The starting design was a 79-residue helical minibinder with no reliably predicted position on its target, a YiiX/YebB-like N1pC/P60 family cysteine hydrolase from Bacillales. All structures described here were modeled, and the effects on binding are estimates that no experiment has tested.

Target sequence: MGTNGDVLVTYDNKFIVWRHGHAAIVLHDNNKIVEAWPDEGVRVAKNNWGDRFSSHKKFYILHAGAQRYTAAQSYAYSKRGKPYSLLVSKGDKSAYYCSQLVWQSWRPQGFNLDSNGVFFVTPADLENDSQTVQY

Starting binder sequence: MTREEFVERMLDKYEGAASEEDFEEFRRILERLLEGESAKEVYKSLASFFKRRGSYKATGRKIDAELGDLMVEFFIENR

Computed backbone of the complex, before any changes:
């Protein structure tokens, strides 16, 4: 589901551990994602989002050029092995929760996907930002 | 949830999971909510506290997950 650098979101509470949802970023080959997952941390996983979750949404980034998508997913990939934590500020680079990883991956590309937020970001904040477009 | 309920639940979950010194610091940070300090500033102090302790290095961290859930639940309503 989705392509290179796209944002994926789910609210399927049956298969996620965080009640506010889960989010991921699609890798350049479209067949894998990067996600911050409890007990494993930032990991590469198969892109089977629509099969994995009954609620599944995909978003592109309004006005982002192709190079921005590639750079954003490269950023997320570079965080592999960092631990999972909900106890960090969204700007922290030593540990990640799901939506923080996605938000932070797009930040160096000039996109603040939580422009109305202050110190944390949820999957819903990513979805509701004016720069993410569901398709 | 109320500030009082949030503080009570956070203290209950963290008690026994930390040294006496760490628990005392944690309690003092949370008590600032009861004294009327802004949720934003207390959240920053909590995040800094956990970062200094290295809590995100933990494997199998049920306590950290439960604390994180409480923090996000409360602070979403008090942004």
């Amino acid at each position: 589901m989705g392509t290179n650098g796209d944002v994926l979101v789910t609210y399927d509470n049956k298969f996620i551990v965080w009640r506010h949802g889960h989010a991921a970023i699609v890798l350049h080959d479209n067949n894998k994602i990067v996600e911050a997952w409890p007990d494993e941390g930032v990991r590469v996983a198969k892109n089977n989002w629509g099969d994995r979750f009954s609620s599944h949404k995909k978003f592109y980034i309004l006005h982002a050029g192709a190079q921005r998508y590639t750079a954003a997913q490269s950023y997320a990939y570079s965080k592999r092995g960092k631990p999972y934590s909900l106890l960090v500020s969204k700007g922290d680079k030593s540990a990640y929760y799901c939506s923080q990883l996605v938000w932070q991956s797009w930040r160096p590309q000039g996109f603040n996907l939580d422009s109305n937020g202050v110190f944390f970001v949820t999957p819903a904040d990513l979805e509701n930002d004016s720069q993410t477009v569901q398709y | 949830m109320t500030r009082e309920e949030f503080v009570e639940r956070m203290l209950d979950k963290y008690e026994g999971a930390a040294s006496e010194e760490d628990f005392e610091e944690f309690r003092r940070i949370l008590e600032r909510l009861l004294e009327g300090e802004s949720a934003k500033e207390v959240y920053k102090s909590l995040a800094s506290f956990f970062k200094r302790r290295g809590s995100y290095k933990a494997t199998g961290r049920k306590i950290d997950a439960e604390l994180g859930d409480l923090m996000v639940e409360f602070f979403i309503e008090n942004r």

Each round edited the working design, meaning the highest-ranked binder up to that point. In round 1, Ala47Val ranked higher than the start and became the working design. The binder now had a defined position, with Val47 in its third helix resting against target Val88. Valine has two more methyl groups than alanine, which probably gave the helix a better nonpolar foothold on this target loop.

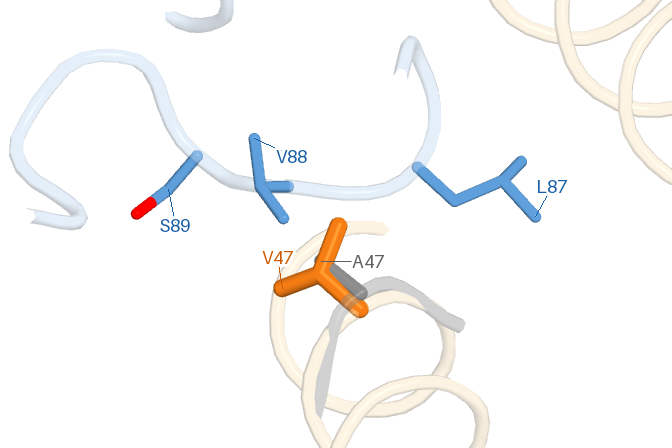
Ala47Val beside target Leu87, Val88 and Ser89, with the old side chain in gray, the new one in orange and target residues in blue. Each close-up shows one of several predicted models, with close polar atoms joined by dashes; the description keeps to bonds found in a majority of the models.

Round 2 tried Ala39Asn, which left the ranking about the same and was not kept. In helix 3, alanine had made no consistent contact, and the longer asparagine only grazed target Phe119. Binder Tyr56 also met target Ser94, but neither addition seemed to matter much.

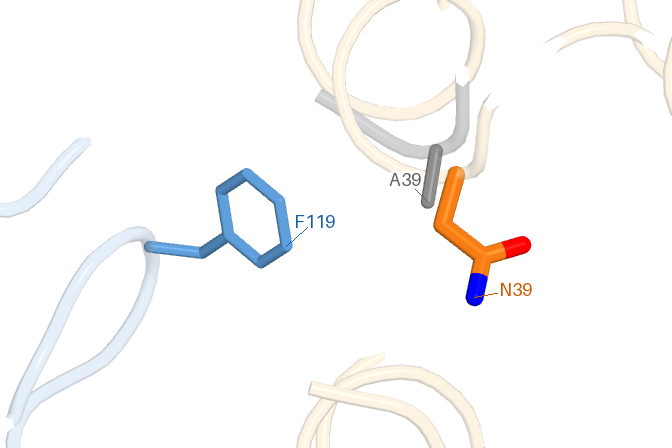
Ala39Asn with target Phe119.

In round 3, Asp64Leu ranked lower. Asp64, in helix 4, had lain against target Leu87, so leucine might have seemed a natural partner, yet the variant could not be placed with confidence. A nonpolar neighbor alone was evidently no guarantee that a nonpolar replacement would fit.

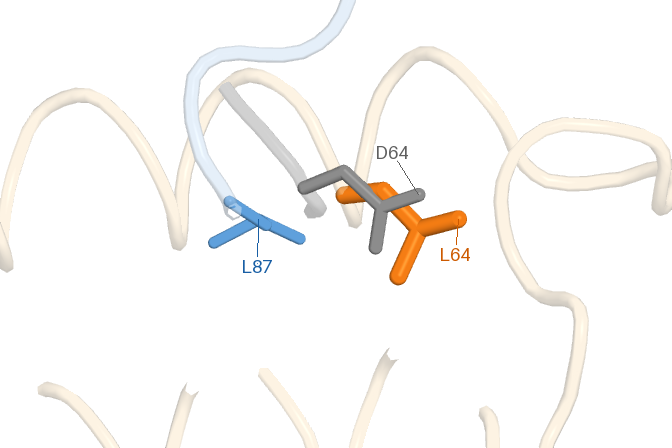
Asp64Leu with target Leu87.

Phe50Leu + Tyr56Arg ranked far lower in round 4. Phe50 in helix 3 had packed against target Leu87, and Tyr56 in the following loop against target Ala95. With both rings replaced, the binder lost its defined position. Reduced nonpolar surface is a plausible cause, although the effects of the two edits could not be separated.

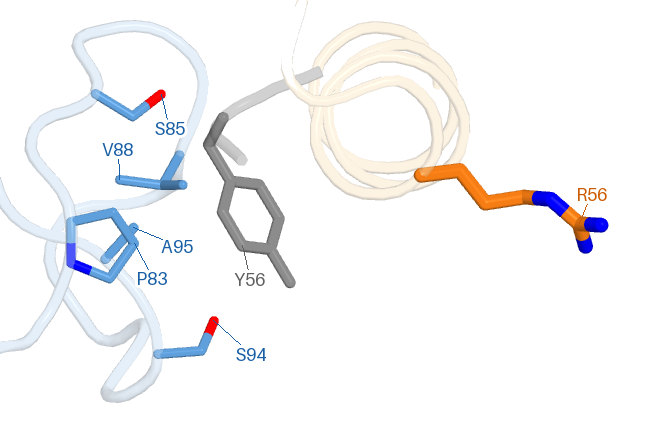
Tyr56Arg, with the variant laid onto the earlier design's pose, near target Pro83, Ser85, Val88, Ser94 and Ala95.

Round 5 combined Thr59Asn + Asp64Asn + Glu73Ile + Asn78Asp, all in helix 4, and ranked far lower, with no dependable placement. Thr59 and Asn78 had lacked steady contacts, whereas Asp64 had touched target Leu87 and Glu73 had formed a salt bridge with target Arg19. Isoleucine cannot pair with a positive charge, which may explain part of the drop.

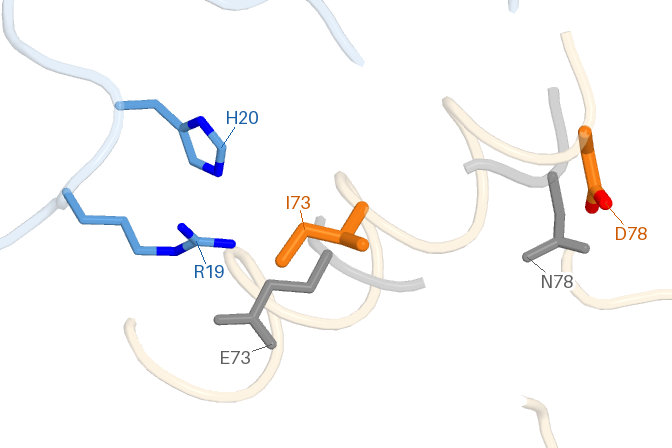
Glu73Ile + Asn78Asp with target Arg19 and His20.

In round 6, the single edit Met71His ranked far lower. Met71 in helix 4 had only brushed target Leu87 and Phe120, but replacing it left the binder's position uncertain. A rigid, polar ring may fit poorly where flexible, nonpolar methionine lay near these hydrophobic groups, or it may disturb the binder's own packing.

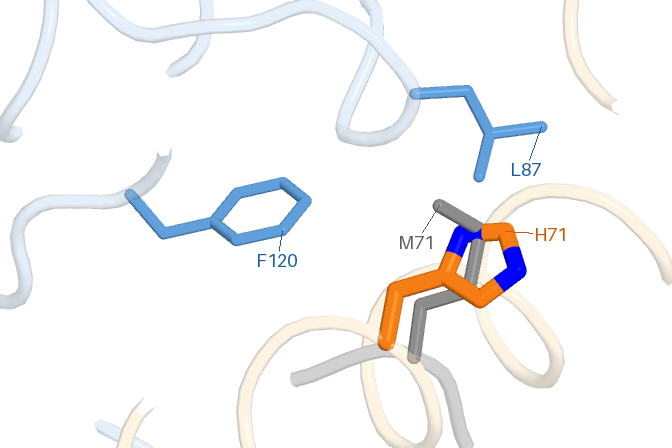
Met71His with target Leu87 and Phe120.

Asp64Ile + Met71Tyr + Val72Leu + Phe75Tyr, tried in round 7, ranked far lower and gave no trustworthy docking. Besides altering positions 64 and 71 near target Leu87, it changed Val72, which had met target Trp18, His20 and Phe120, and Phe75, which had met target Phe119 and Phe120. Every replacement was bulkier, so together they may have overcrowded this face of helix 4.

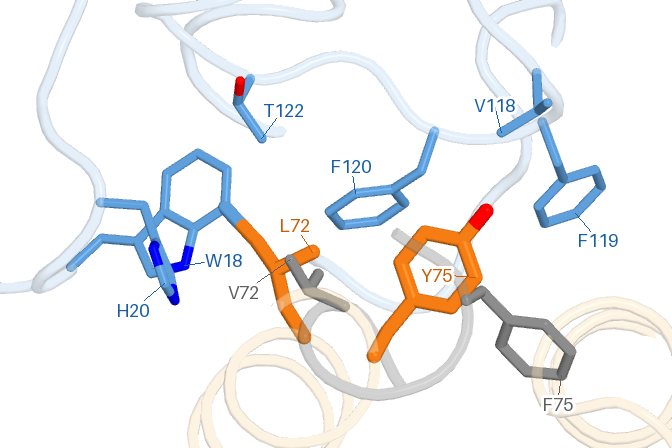
Val72Leu + Phe75Tyr with target Trp18, His20, Val118, Phe119, Phe120 and Thr122.

Round 8 introduced Tyr56Pro + Val72Ala, which ranked far higher and joined Val47 in the working design. Pro56 gave up the tyrosine's contact with target Ala95. Ala72 no longer reached target His20 but stayed against Trp18 and Phe120, and binder Arg79 gained a hydrogen bond to the backbone of target Phe120. The smaller side chain may have let helix 4 settle better against the aromatic rings, while proline may have stiffened the preceding loop. Either edit, or both, could have contributed.

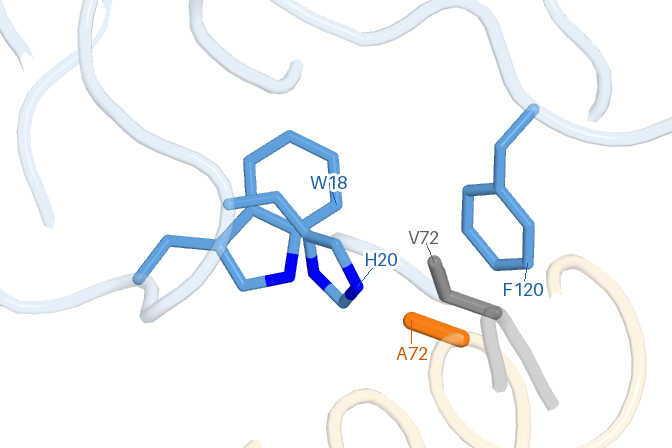
Val72Ala with target Trp18, His20 and Phe120.

In round 9, Ser55Ile ranked lower. This loop serine had no regular partner, and isoleucine made only glancing contact with target Ser85 and Leu87. Binder Lys62 gained a salt bridge to target Asp39, and binder Leu67 met target Leu87 while Asp64 lost it. The exchange suggests that the binder had shifted into a less favorable seating despite its new contacts.

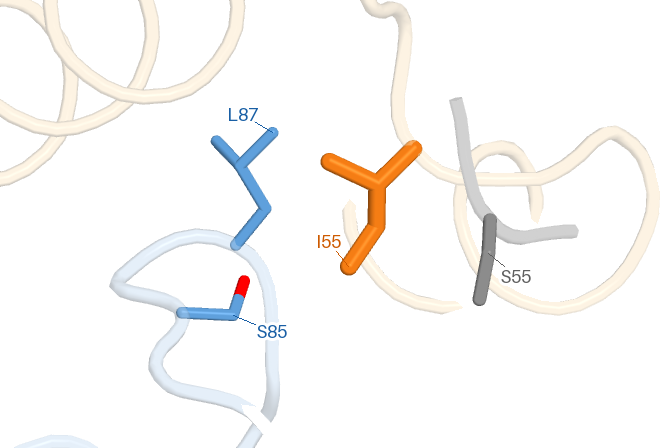
Ser55Ile, with the old binder laid onto the new pose, near target Ser85 and Leu87.

Gly16Pro + Asp64Asn ranked far lower in round 10. The contacts did not explain this: loop position 16 had no steady partner before or after, and Asn64 rested on target Leu87 as aspartate had. Glycine allows backbone angles that proline cannot adopt, so strain within the binder is one possibility.

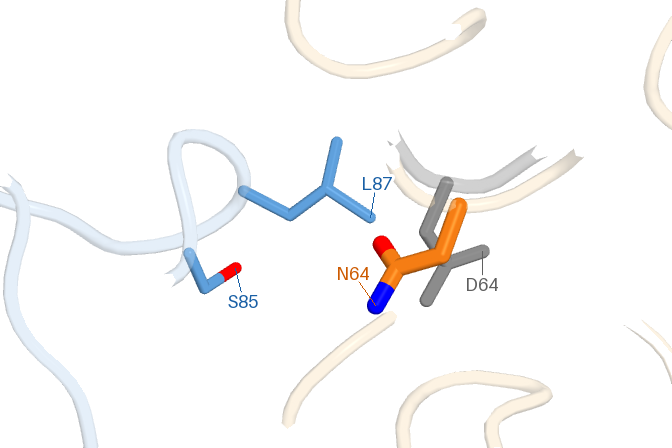
Asp64Asn with target Ser85 and Leu87.

Round 11 tested Lys57Ser + Asp64Asn, which ranked about level with the working design and was not adopted. Neither residue at loop position 57 engaged the target consistently, Asn64 kept its contact with target Leu87, and binder Met71 now packed there too. Since Asp64Asn was tolerated here, Gly16Pro was the likelier cause of the previous drop.

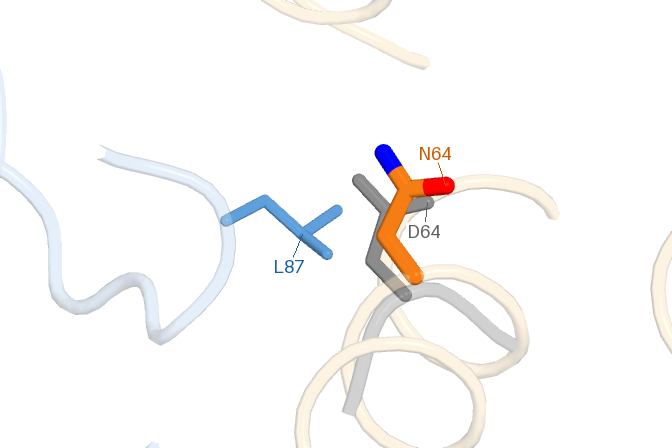
Asp64Asn with target Leu87.

In round 12, Val47Ala + Pro56Tyr restored two starting residues and ranked far lower. Ala47 lost the packing against target Val88 and merely skimmed Leu87 and Ser89, while Tyr56, like the proline, found no stable partner. A new hydrogen bond from binder Tyr43 to the backbone of target Val88 did not compensate. This variant differed from the start only by Val72Ala, so that edit alone could not account for the working design's standing.

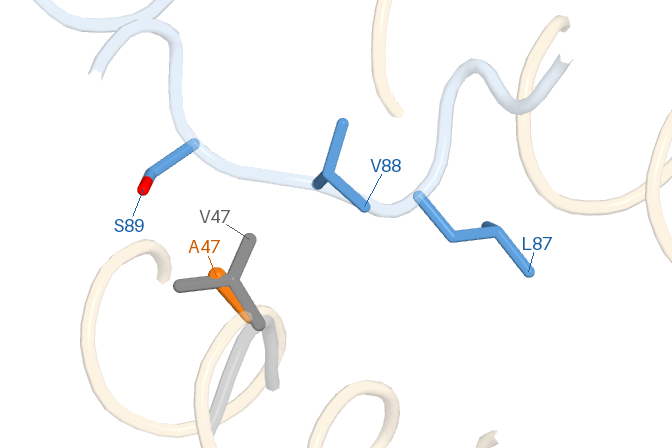
Val47Ala with target Leu87, Val88 and Ser89.

Asp69Val + Arg79Lys ranked lower in round 13. Asp69 in helix 4 had lightly touched target Trp18 and Leu86, and valine grazed only Leu86. At the binder's C terminus, Lys79 stayed against target Phe119 but lost arginine's hydrogen bond to the Phe120 backbone and its salt bridge with Asp125. Arginine's broad guanidinium group can serve several partners at once, so keeping the charge was perhaps not enough. New contacts from binder Val47 to target Ser89 and from binder Glu77 to target Arg19 did not offset the change.

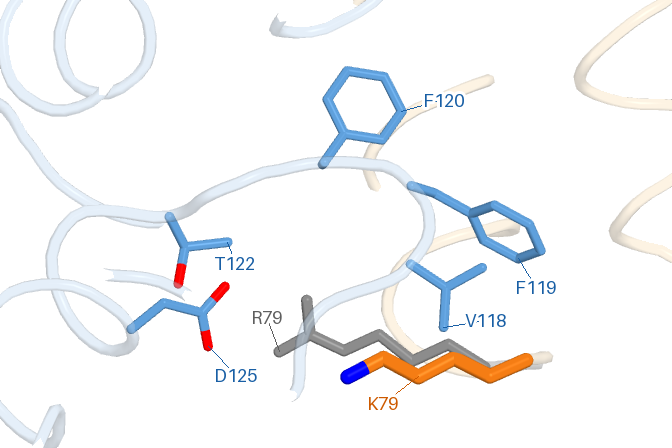
Arg79Lys with target Val118, Phe119, Phe120, Thr122 and Asp125.

Round 14 brought Lys40Arg + Ala58Lys + Ala65Leu + Asp69Leu, which ranked higher, and all four edits were carried forward. Arg40 lay against target Phe119 as lysine had, and position 58 still made no lasting contact. The clearest changes were a turn apart in helix 4. Leu65 reached target Val17 and Tyr84, where alanine had no steady partner, and Leu69 replaced aspartate's faint contacts with packing against target Val17, Trp18 and Leu86. Binder Val47 also gained packing against target Ser89, as did binder Glu73 against target Arg19. Covering a hydrophobic patch with the leucines is the likeliest explanation, although no edit was tested alone.

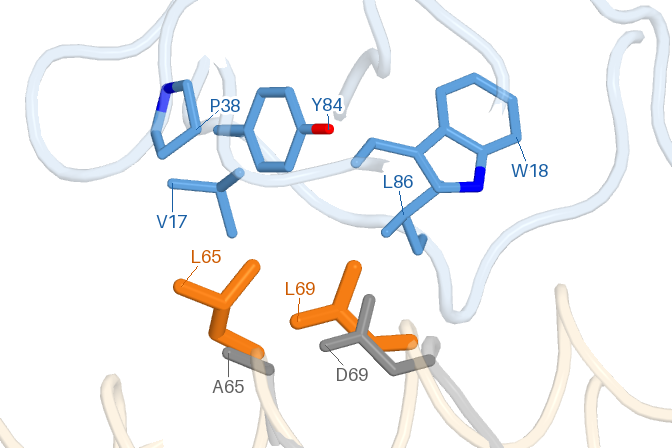
Ala65Leu + Asp69Leu with target Val17, Trp18, Pro38, Tyr84 and Leu86.

In round 15, Phe50Tyr + Gly68Asn ranked far lower. Tyr50 kept the contact with target Leu87. Gly68 in helix 4 had just brushed target Leu86, Leu87 and Phe120, whereas asparagine pressed against Leu86 and hydrogen-bonded to its backbone. Binder Tyr43 gained packing and backbone hydrogen bonds along the same target loop, but binder Val47, Asp64 and Leu65 lost target Ser89, Leu87 and Tyr84, respectively. A side chain in the space left by glycine may have forced this rearrangement, though the added hydroxyl of Tyr50 could also have mattered.

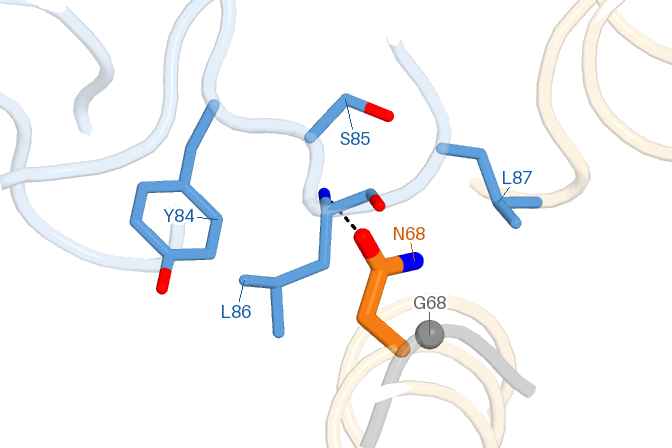
Gly68Asn with target Tyr84, Ser85, Leu86 and Leu87.

Glu73Asp made little difference to the ranking in round 16 and was set aside. The shorter acid lost its packing against target Arg19 but preserved the salt bridge, and binder Arg79 picked up target Val118. Charge appeared to matter more than length at position 73.

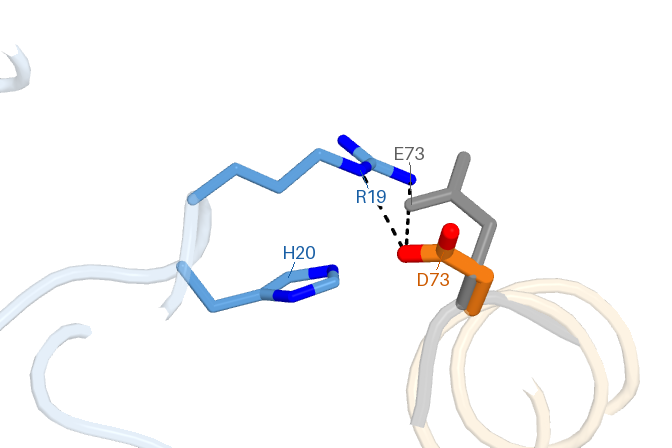
Glu73Asp with target Arg19 and His20.

Round 17 tried Arg40Glu + Glu73Asp, which ranked about the same and left the working design unchanged. Asp73 again paired with target Arg19, and Glu40 in helix 3 leaned on target Phe119 as arginine had. Tolerance of a reversed charge suggests that position 40 made this contact mainly through the hydrocarbon part of its side chain.

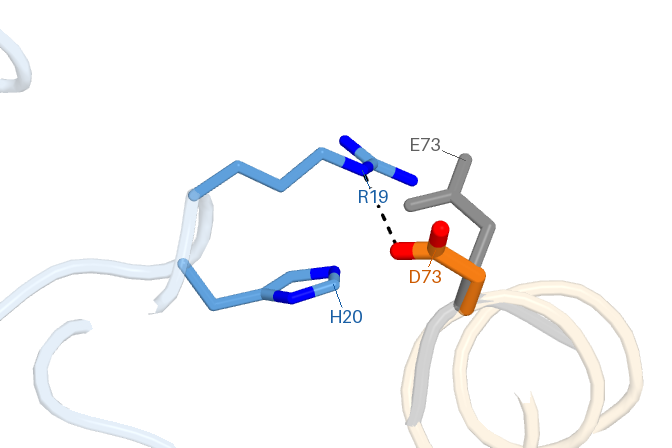
Glu73Asp beside target Arg19 and His20.

The best design overall was the one from round 14, carrying Lys40Arg + Ala47Val + Tyr56Pro + Ala58Lys + Ala65Leu + Asp69Leu + Val72Ala. It ranked far higher than the start and had a confidently predicted interface.

Final binder sequence: MTREEFVERMLDKYEGAASEEDFEEFRRILERLLEGESAREVYKSLVSFFKRRGSPKKTGRKIDLELGLLMAEFFIENR

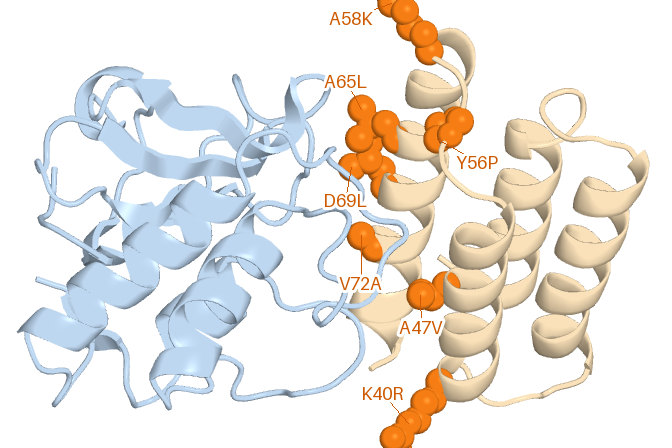
The final complex, with the target in pale blue, the binder in pale orange and side chains that differ from the start as orange spheres.

For this target, the predictions favor a largely nonpolar face on binder helices 3 and 4, laid across the target's hydrophobic loops. Binder Val47 and Phe50 cover target Leu87 through Ser89, and leucines at 65 and 69 cover target Val17, Trp18, Tyr84 and Leu86. Binder Tyr43, Met71, Ala72, Phe75 and Ile76 gather around target Phe120, with the two aromatic residues also meeting Phe119. Charged partners complete the interface: an acid of either length at 73 for target Arg19, Lys51 for target Asp92, and arginine at 79 for target Asp125 and the Phe120 backbone. Position 40 accepts a long side chain of either charge.

The predictions also favor keeping binder positions 68 and 72 small and retaining Gly16 and Pro56 in the loops, although that evidence comes from combined edits. They argue against histidine at 71, leucine at 64, isoleucine at 55 and wholesale enlargement of the helix 4 face. Added bulk appears most useful where it reaches uncovered nonpolar surface without displacing the contacts already made.